Nanobody mutations against a BolA-like protein

The surface covered by the nanobody on its target, a BolA-like protein from Thiotrichales, comprised a helix, the loop after it and neighbouring strands. All structures and outcomes here were computed, and none was measured in an experiment.

Target sequence: MTKEQLKDILENSLKNCSADVQSDDNVHFSATIIAEEFNDMPSKVKRQQLVYSKINKYILSGELHAIAMKTIATNEVK

Starting nanobody (VHH): EVQLVESGGGLVQAGGSLRLSCAASGFTFDFYVDGWYRQAPGKQRVVVASIDTAGSTYYANSVKGRFTISRDNAKNTVYLQMNSLKPEDTAVYYCARPQFTGEGYYDSWGQGTQVTVSS

Computed backbone of the complex, before any changes:
Amino acid sequence: MTKEQLKDILENSLKNCSADVQSDDNVHFSATIIAEEFNDMPSKVKRQQLVYSKINKYILSGELHAIAMKTIATNEVK
Amino acid sequence: EVQLVESGGGLVQAGGSLRLSCAASGFTFDFYVDGWYRQAPGKQRVVVASIDTAGSTYYANSVKGRFTISRDNAKNTVYLQMNSLKPEDTAVYYCARPQFTGEGYYDSWGQGTQVTVSS
Repeated sequence: MTKEQLKDILENSLKNCSADVQSDDNVHFSATIIAEEFNDMPSKVKRQQLVYSKINKYILSGELHAIAMKTIATNEVK
Repeated sequence: EVQLVESGGGLVQAGGSLRLSCAASGFTFDFYVDGWYRQAPGKQRVVVASIDTAGSTYYANSVKGRFTISRDNAKNTVYLQMNSLKPEDTAVYYCARPQFTGEGYYDSWGQGTQVTVSS
């Protein structure tokens, strides 16, 4: 999996989503995820659960091994 | 930090069975996936089977119907039941528990256990 593929997956899985995805090895990823769905989710754990639910099949298949994520609601962007 | 220890490998004839165990200890986050991977000589390490905290499973096509992954939460142990073994299953088998946090991840692996299937 490439960082561009993961970016597309994230942005298509969440409403009004912008994802900045970085990876040096296409195995370990870092993502900053800004999404409208997070506006109703003040808990970071719940935001991470939502993202995880959208990408879980890629983690199970081994296509995505590790991801670190920062979750930002659209109403938190200044 | 989580520590993973594999056991149950060995030499078995084709058609036989083995059960691999992966005992986990230490701290574990709420979201992780347990996986069994294998690496045959001269090949890359590949996923064989995986299971998440909700019990959803994945199997590589080459092992579907023959291998079963399971977890005993009381023992913090993940198992791989391998039936109808073929010489092509010969590899070092590793367990892994990638864990996910908000701003980080852990890449935890066991030491590996050799499985050899003779014809």

Residues are numbered sequentially along each chain, not by an antibody scheme. Each variant was made from, and compared with, the incumbent, meaning the best design up to that point.

1. Mutating alanine 54 to phenylalanine in CDR2 left predicted binding about the same. Neither design could be placed reliably on the target, so there were no contacts to interpret. The starting design remained the incumbent.

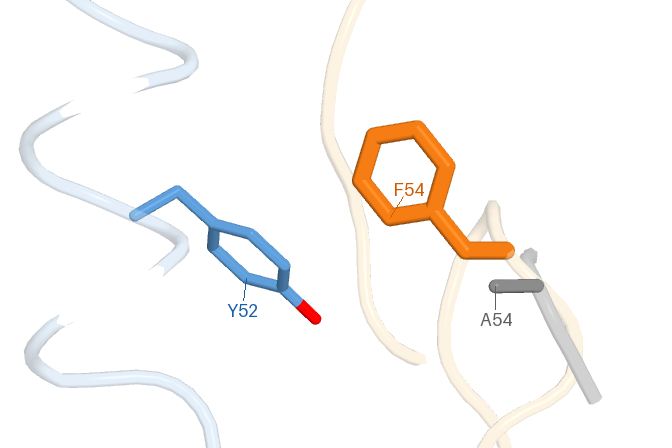
Alanine 54 to phenylalanine, with the old side chain in gray, the new one in orange and target Tyr52 in blue. Throughout, dashed lines are the polar contacts of just the one model drawn; the text goes by what most predictions agree on, which may be fewer bonds.

2. Phenylalanine 100 to valine, in CDR3, made no appreciable difference to predicted binding and was not kept. The nanobody's placement was uncertain with either side chain.

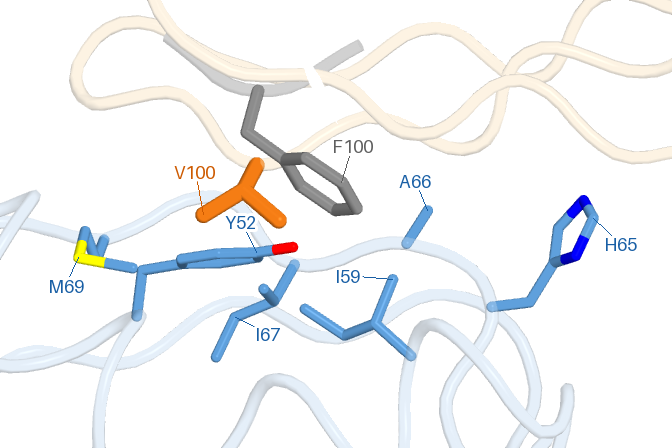
Phenylalanine 100 to valine, with target Tyr52, Ile59, His65, Ala66, Ile67 and Met69.

3. Proline 98 to arginine, in CDR3, was predicted to improve binding greatly, and this variant became the incumbent. The nanobody now took a defined position, with Arg98 hydrogen bonding to the backbone of target Ile59, Leu64 and His65 and resting against Ile59 and His65. Arginine can donate hydrogen bonds to several carbonyls at once, which probably anchored the binder at the helix end and loop.

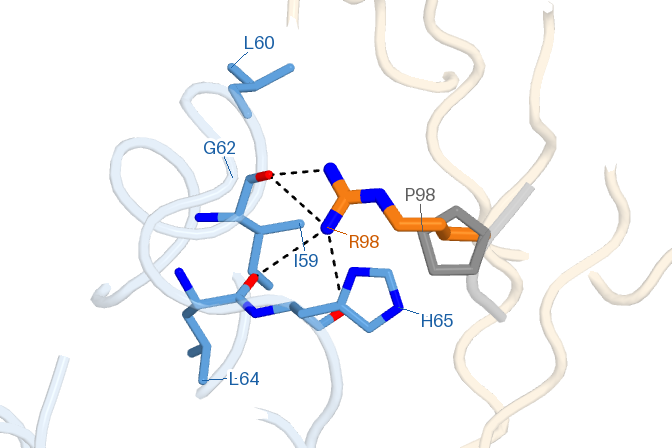
Proline 98 to arginine, with target Ile59, Leu60, Gly62, Leu64 and His65.

4. Glycine 102 to leucine, in CDR3, gave a poorer predicted binder and was dropped. The glycine backbone had hydrogen bonded to target Tyr52 and the Met69 backbone. Leucine instead lay against target Lys44, Val45 and Gln48. Binder Thr101 gained a backbone hydrogen bond to Gln48, but binder Glu103 lost its salt bridge to Lys44. Adding a side chain seemingly disrupted a close backbone fit.

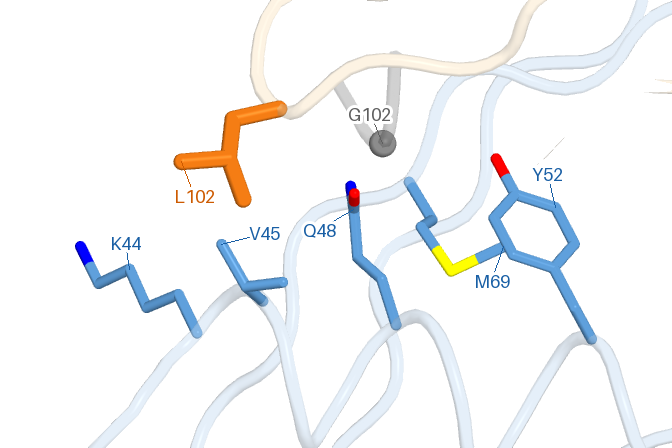
Glycine 102 to leucine, with target Lys44, Val45, Gln48, Tyr52 and Met69.

5. With aspartate 52 to glutamine in CDR2, the nanobody was predicted to bind far worse, so the incumbent stood. Aspartate had hydrogen bonded to target Asn56 and touched Leu60, whereas the variant had no reliable placement. The longer, neutral side chain may have been unable to reproduce that fit.

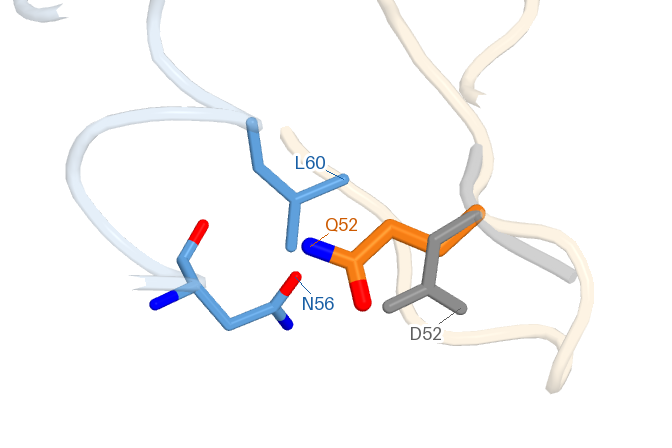
Aspartate 52 to glutamine, overlaid on the earlier design's pose, with target Asn56 and Leu60.

6. Phenylalanine 31 to tyrosine, in CDR1, produced a better predicted binder and was carried forward. Either ring sat against target Tyr52 and Ile59. Binder Val33 gained contact with target Leu60, while binder Arg98 stopped packing against target His65. The added hydroxyl showed no hydrogen bond to the target, so the contacts did not clearly explain the gain.

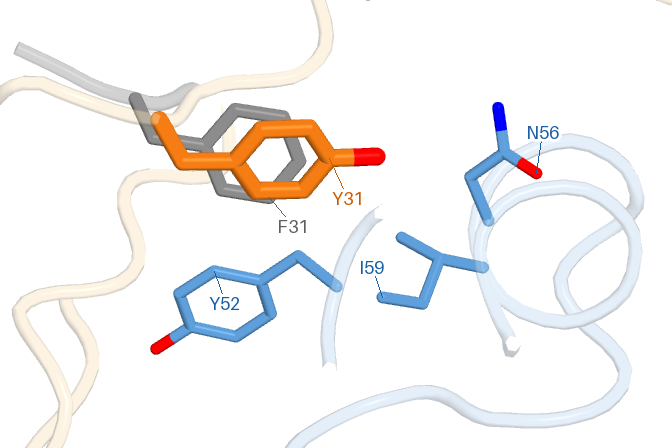
Phenylalanine 31 to tyrosine, with target Tyr52, Asn56 and Ile59.

7. Tyrosine 58 to glutamine, in CDR2, was predicted to impair binding severely and was discarded. The tyrosine had covered target Leu60 and Ser61, and without it the nanobody's position became uncertain. A flexible amide was probably a poor substitute for a broad ring over leucine.

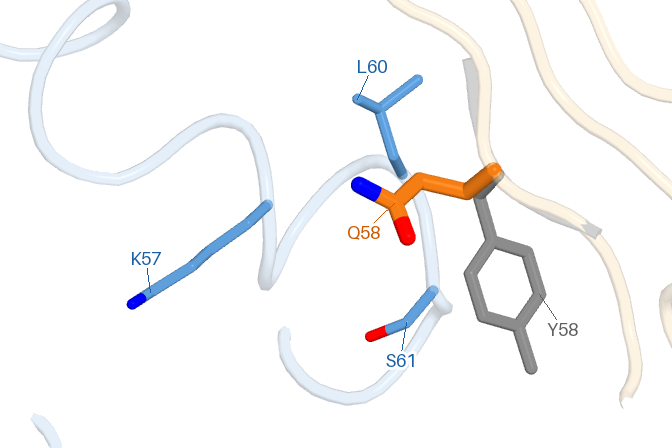
Tyrosine 58 to glutamine, overlaid on the earlier design's pose, with target Lys57, Leu60 and Ser61.

8. Changing aspartate 52 to leucine made a much poorer predicted binder, and aspartate stayed. Leucine touched target Asn56 and Leu60 but could not hydrogen bond to Asn56, and binder Arg98 lost its bond to the target Ile59 backbone. New hydrogen bonds, from binder Tyr31 to target Asn56 and binder Tyr105 to target His28, apparently did not compensate.

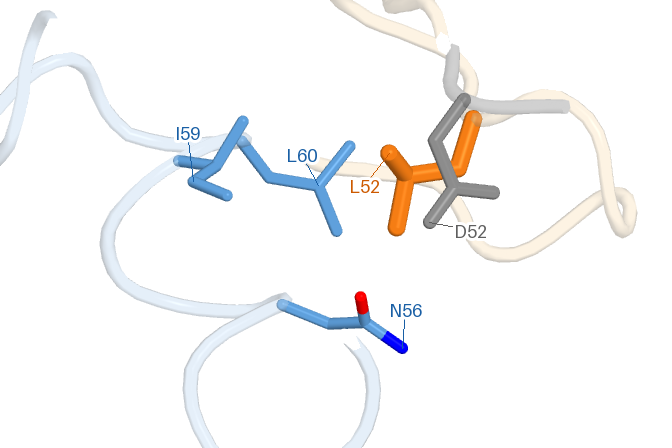
Aspartate 52 to leucine, with target Asn56, Ile59 and Leu60.

9. The arginine 98 to glutamine variant was predicted to bind far worse and was set aside. Glutamine kept the hydrogen bond to the target His65 backbone but not those to Ile59 and Leu64. The salt bridge from binder Glu103 to target Lys44 also disappeared. This suggested that arginine's reach and donor groups mattered, beyond simply replacing proline.

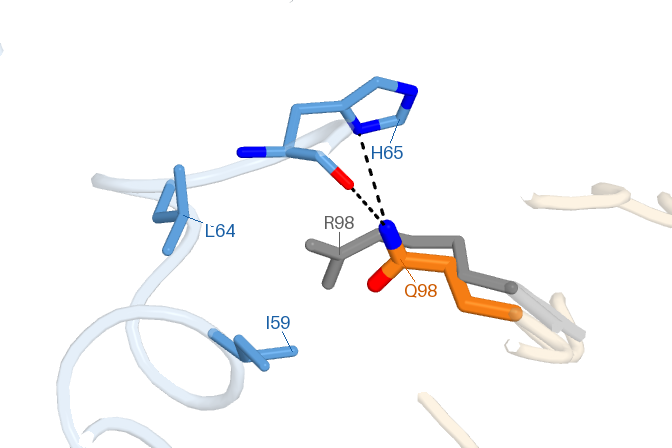
Arginine 98 to glutamine, with target Ile59, Leu64 and His65.

10. Aspartate 52 to histidine was predicted to impair binding sharply, leaving the incumbent in place. A defined complex with contacts to target Asn56 and Leu60 gave way to an uncertain one. Together with glutamine and leucine, this pointed to a preference for a short, charged hydrogen bond acceptor.

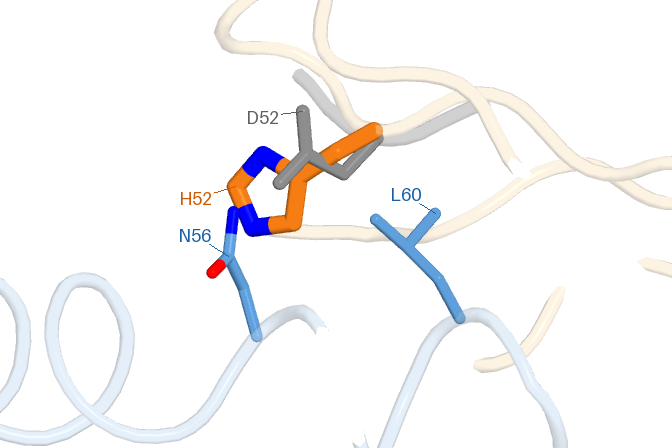
Aspartate 52 to histidine, overlaid on the earlier design's pose, with target Asn56 and Leu60.

11. Tyrosine 105 to leucine, in CDR3, yielded a far poorer predicted binder and was not retained. The ring had spread over target His28, Ala66, Ile67 and Ala68, while leucine reached only His65 and Ala66. Binder Phe100 also lost contact with target Ile67. A flat aromatic side chain probably suited these strands better than a branched one.

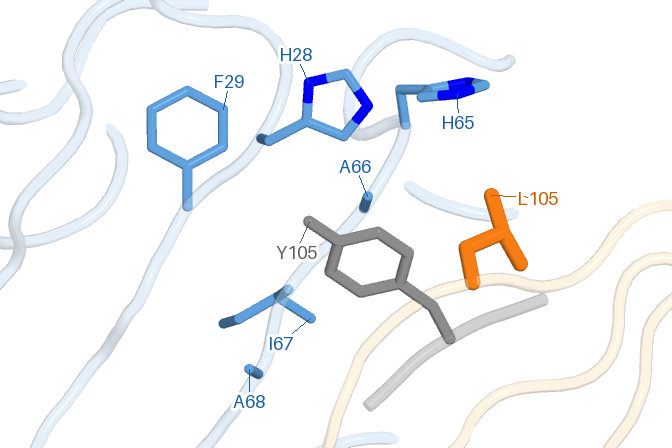
Tyrosine 105 to leucine, with target His28, Phe29, His65, Ala66, Ile67 and Ala68.

12. After mutation of glycine 104 to tyrosine in CDR3, the design was predicted to bind worse, so glycine remained. Glycine had grazed target Ile67 and Ala68. Tyrosine found no consistent partner, and binder Glu103 lost its salt bridge to target Lys44. The bulky ring may have disturbed CDR3 while offering nothing in return.

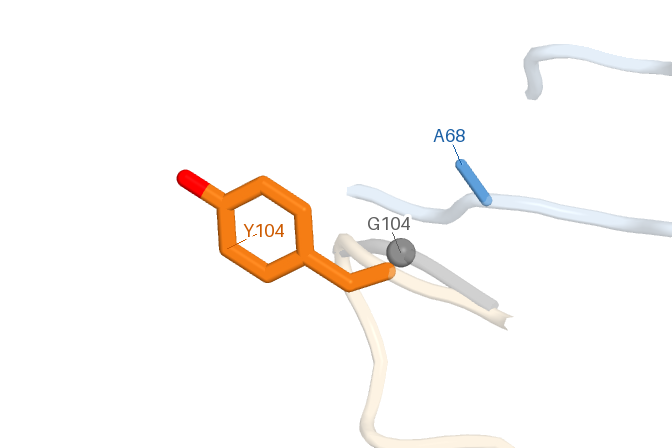
Glycine 104 to tyrosine, with target Ala68.

13. Serine 50 to arginine, in CDR2, was predicted to impair binding and was dropped. Both residues touched target Leu60 and hydrogen bonded to its backbone. Despite some new packing elsewhere, binder Arg98 lost its bonds to the target Ile59 and Leu64 backbone, and binder Val33 lost contact with Ile59. The larger side chain may have shifted this anchoring region.

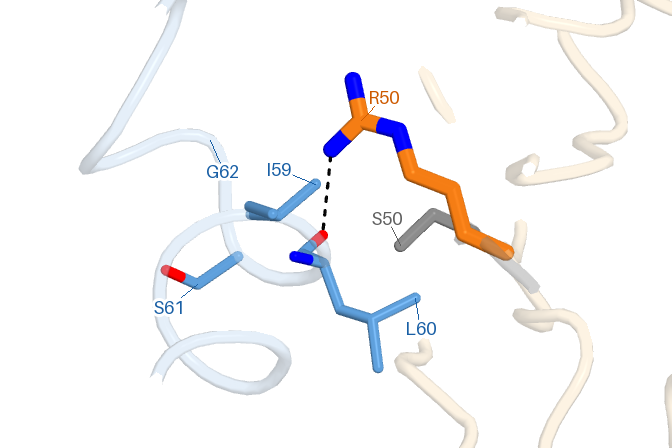
Serine 50 to arginine, with target Ile59, Leu60, Ser61 and Gly62.

14. Glycine 104 to asparagine left predicted binding essentially unchanged, and the incumbent was kept. Like glycine, asparagine only brushed target Ile67 and Ala68. The position therefore seemed to tolerate a modest side chain without benefiting from it.

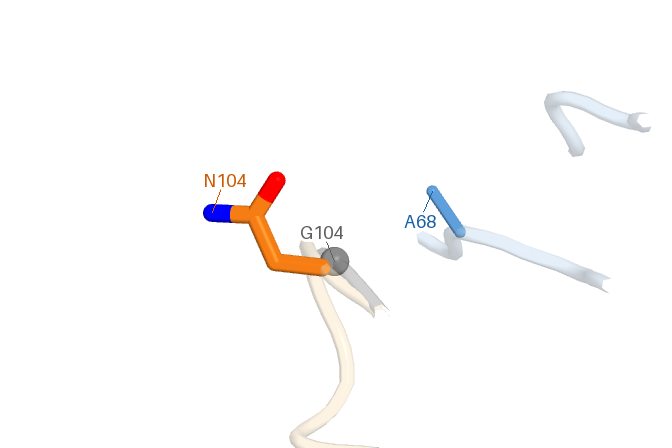
Glycine 104 to asparagine, with target Ala68.

15. Alanine 54 to phenylalanine, now in a design carrying Tyr31 and Arg98, was predicted to improve binding and gave the new incumbent. Alanine had made no lasting contact, whereas the ring lay along the target helix at Gln49, Tyr52 and Ser53, though binder Val33 loosened from target Ile59. The same mutation had been neutral in the starting design, so it probably helped only once the nanobody was anchored.

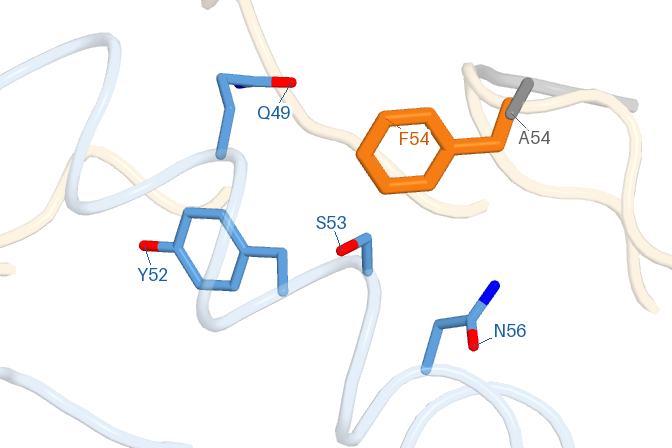
Alanine 54 to phenylalanine, with target Gln49, Tyr52, Ser53 and Asn56.

16. Valine 33 to isoleucine, in CDR1, gave a much poorer predicted binder and was not adopted. Valine had only skimmed target Ile59 and Leu60, and isoleucine pressed against both. Although other contacts appeared, hydrogen bonds to the target backbone were lost, from binder Ser50 to Leu60 and from binder Arg98 to Ile59 and Leu64. The extra carbon may have wedged these partners apart.

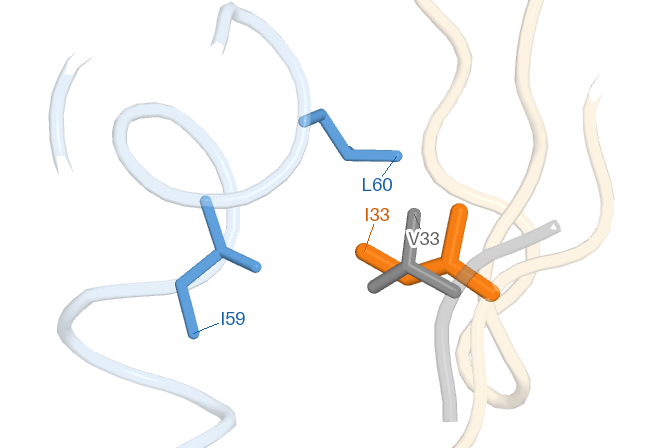
Valine 33 to isoleucine, with target Ile59 and Leu60.

The best design overall was variant 15, which combined phenylalanine 31 to tyrosine, alanine 54 to phenylalanine and proline 98 to arginine. It was predicted to bind far better than the start, with a confidently modelled interface.

Final sequence: EVQLVESGGGLVQAGGSLRLSCAASGFTFDYYVDGWYRQAPGKQRVVVASIDTFGSTYYANSVKGRFTISRDNAKNTVYLQMNSLKPEDTAVYYCARRQFTGEGYYDSWGQGTQVTVSS

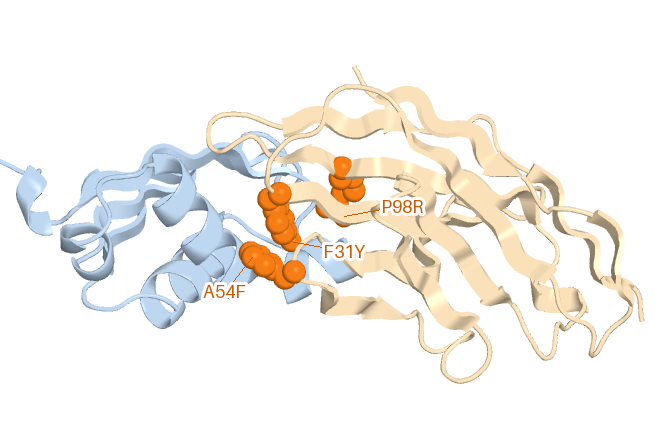
The whole final complex, with the target in pale blue, the binder in pale orange and side chains that differ from the start as orange spheres.

Against this target, the predictions favored arginine at binder position 98, hydrogen bonding to the backbone of target Ile59, Leu64 and His65. Along the target helix, they favored binder Asp52 facing Asn56, with aromatic binder residues around it: Tyr31 over Tyr52 and Ile59, Phe54 over Gln49, Tyr52 and Ser53, and Tyr58 over Leu60 and Ser61. On the target strands, they favored the broad ring of binder Tyr105, and binder Gly102 for its backbone bond to Met69. Binder Ser56, Phe100 and Asp107 also lay in the final interface but were not varied in an anchored design.

The predictions disfavored replacing binder Asp52, removing the rings at 58 and 105, and adding bulky side chains at 102 or 104. They also favored keeping binder Val33 and Ser50 small, since larger residues there came with the loss of hydrogen bonds to the target backbone.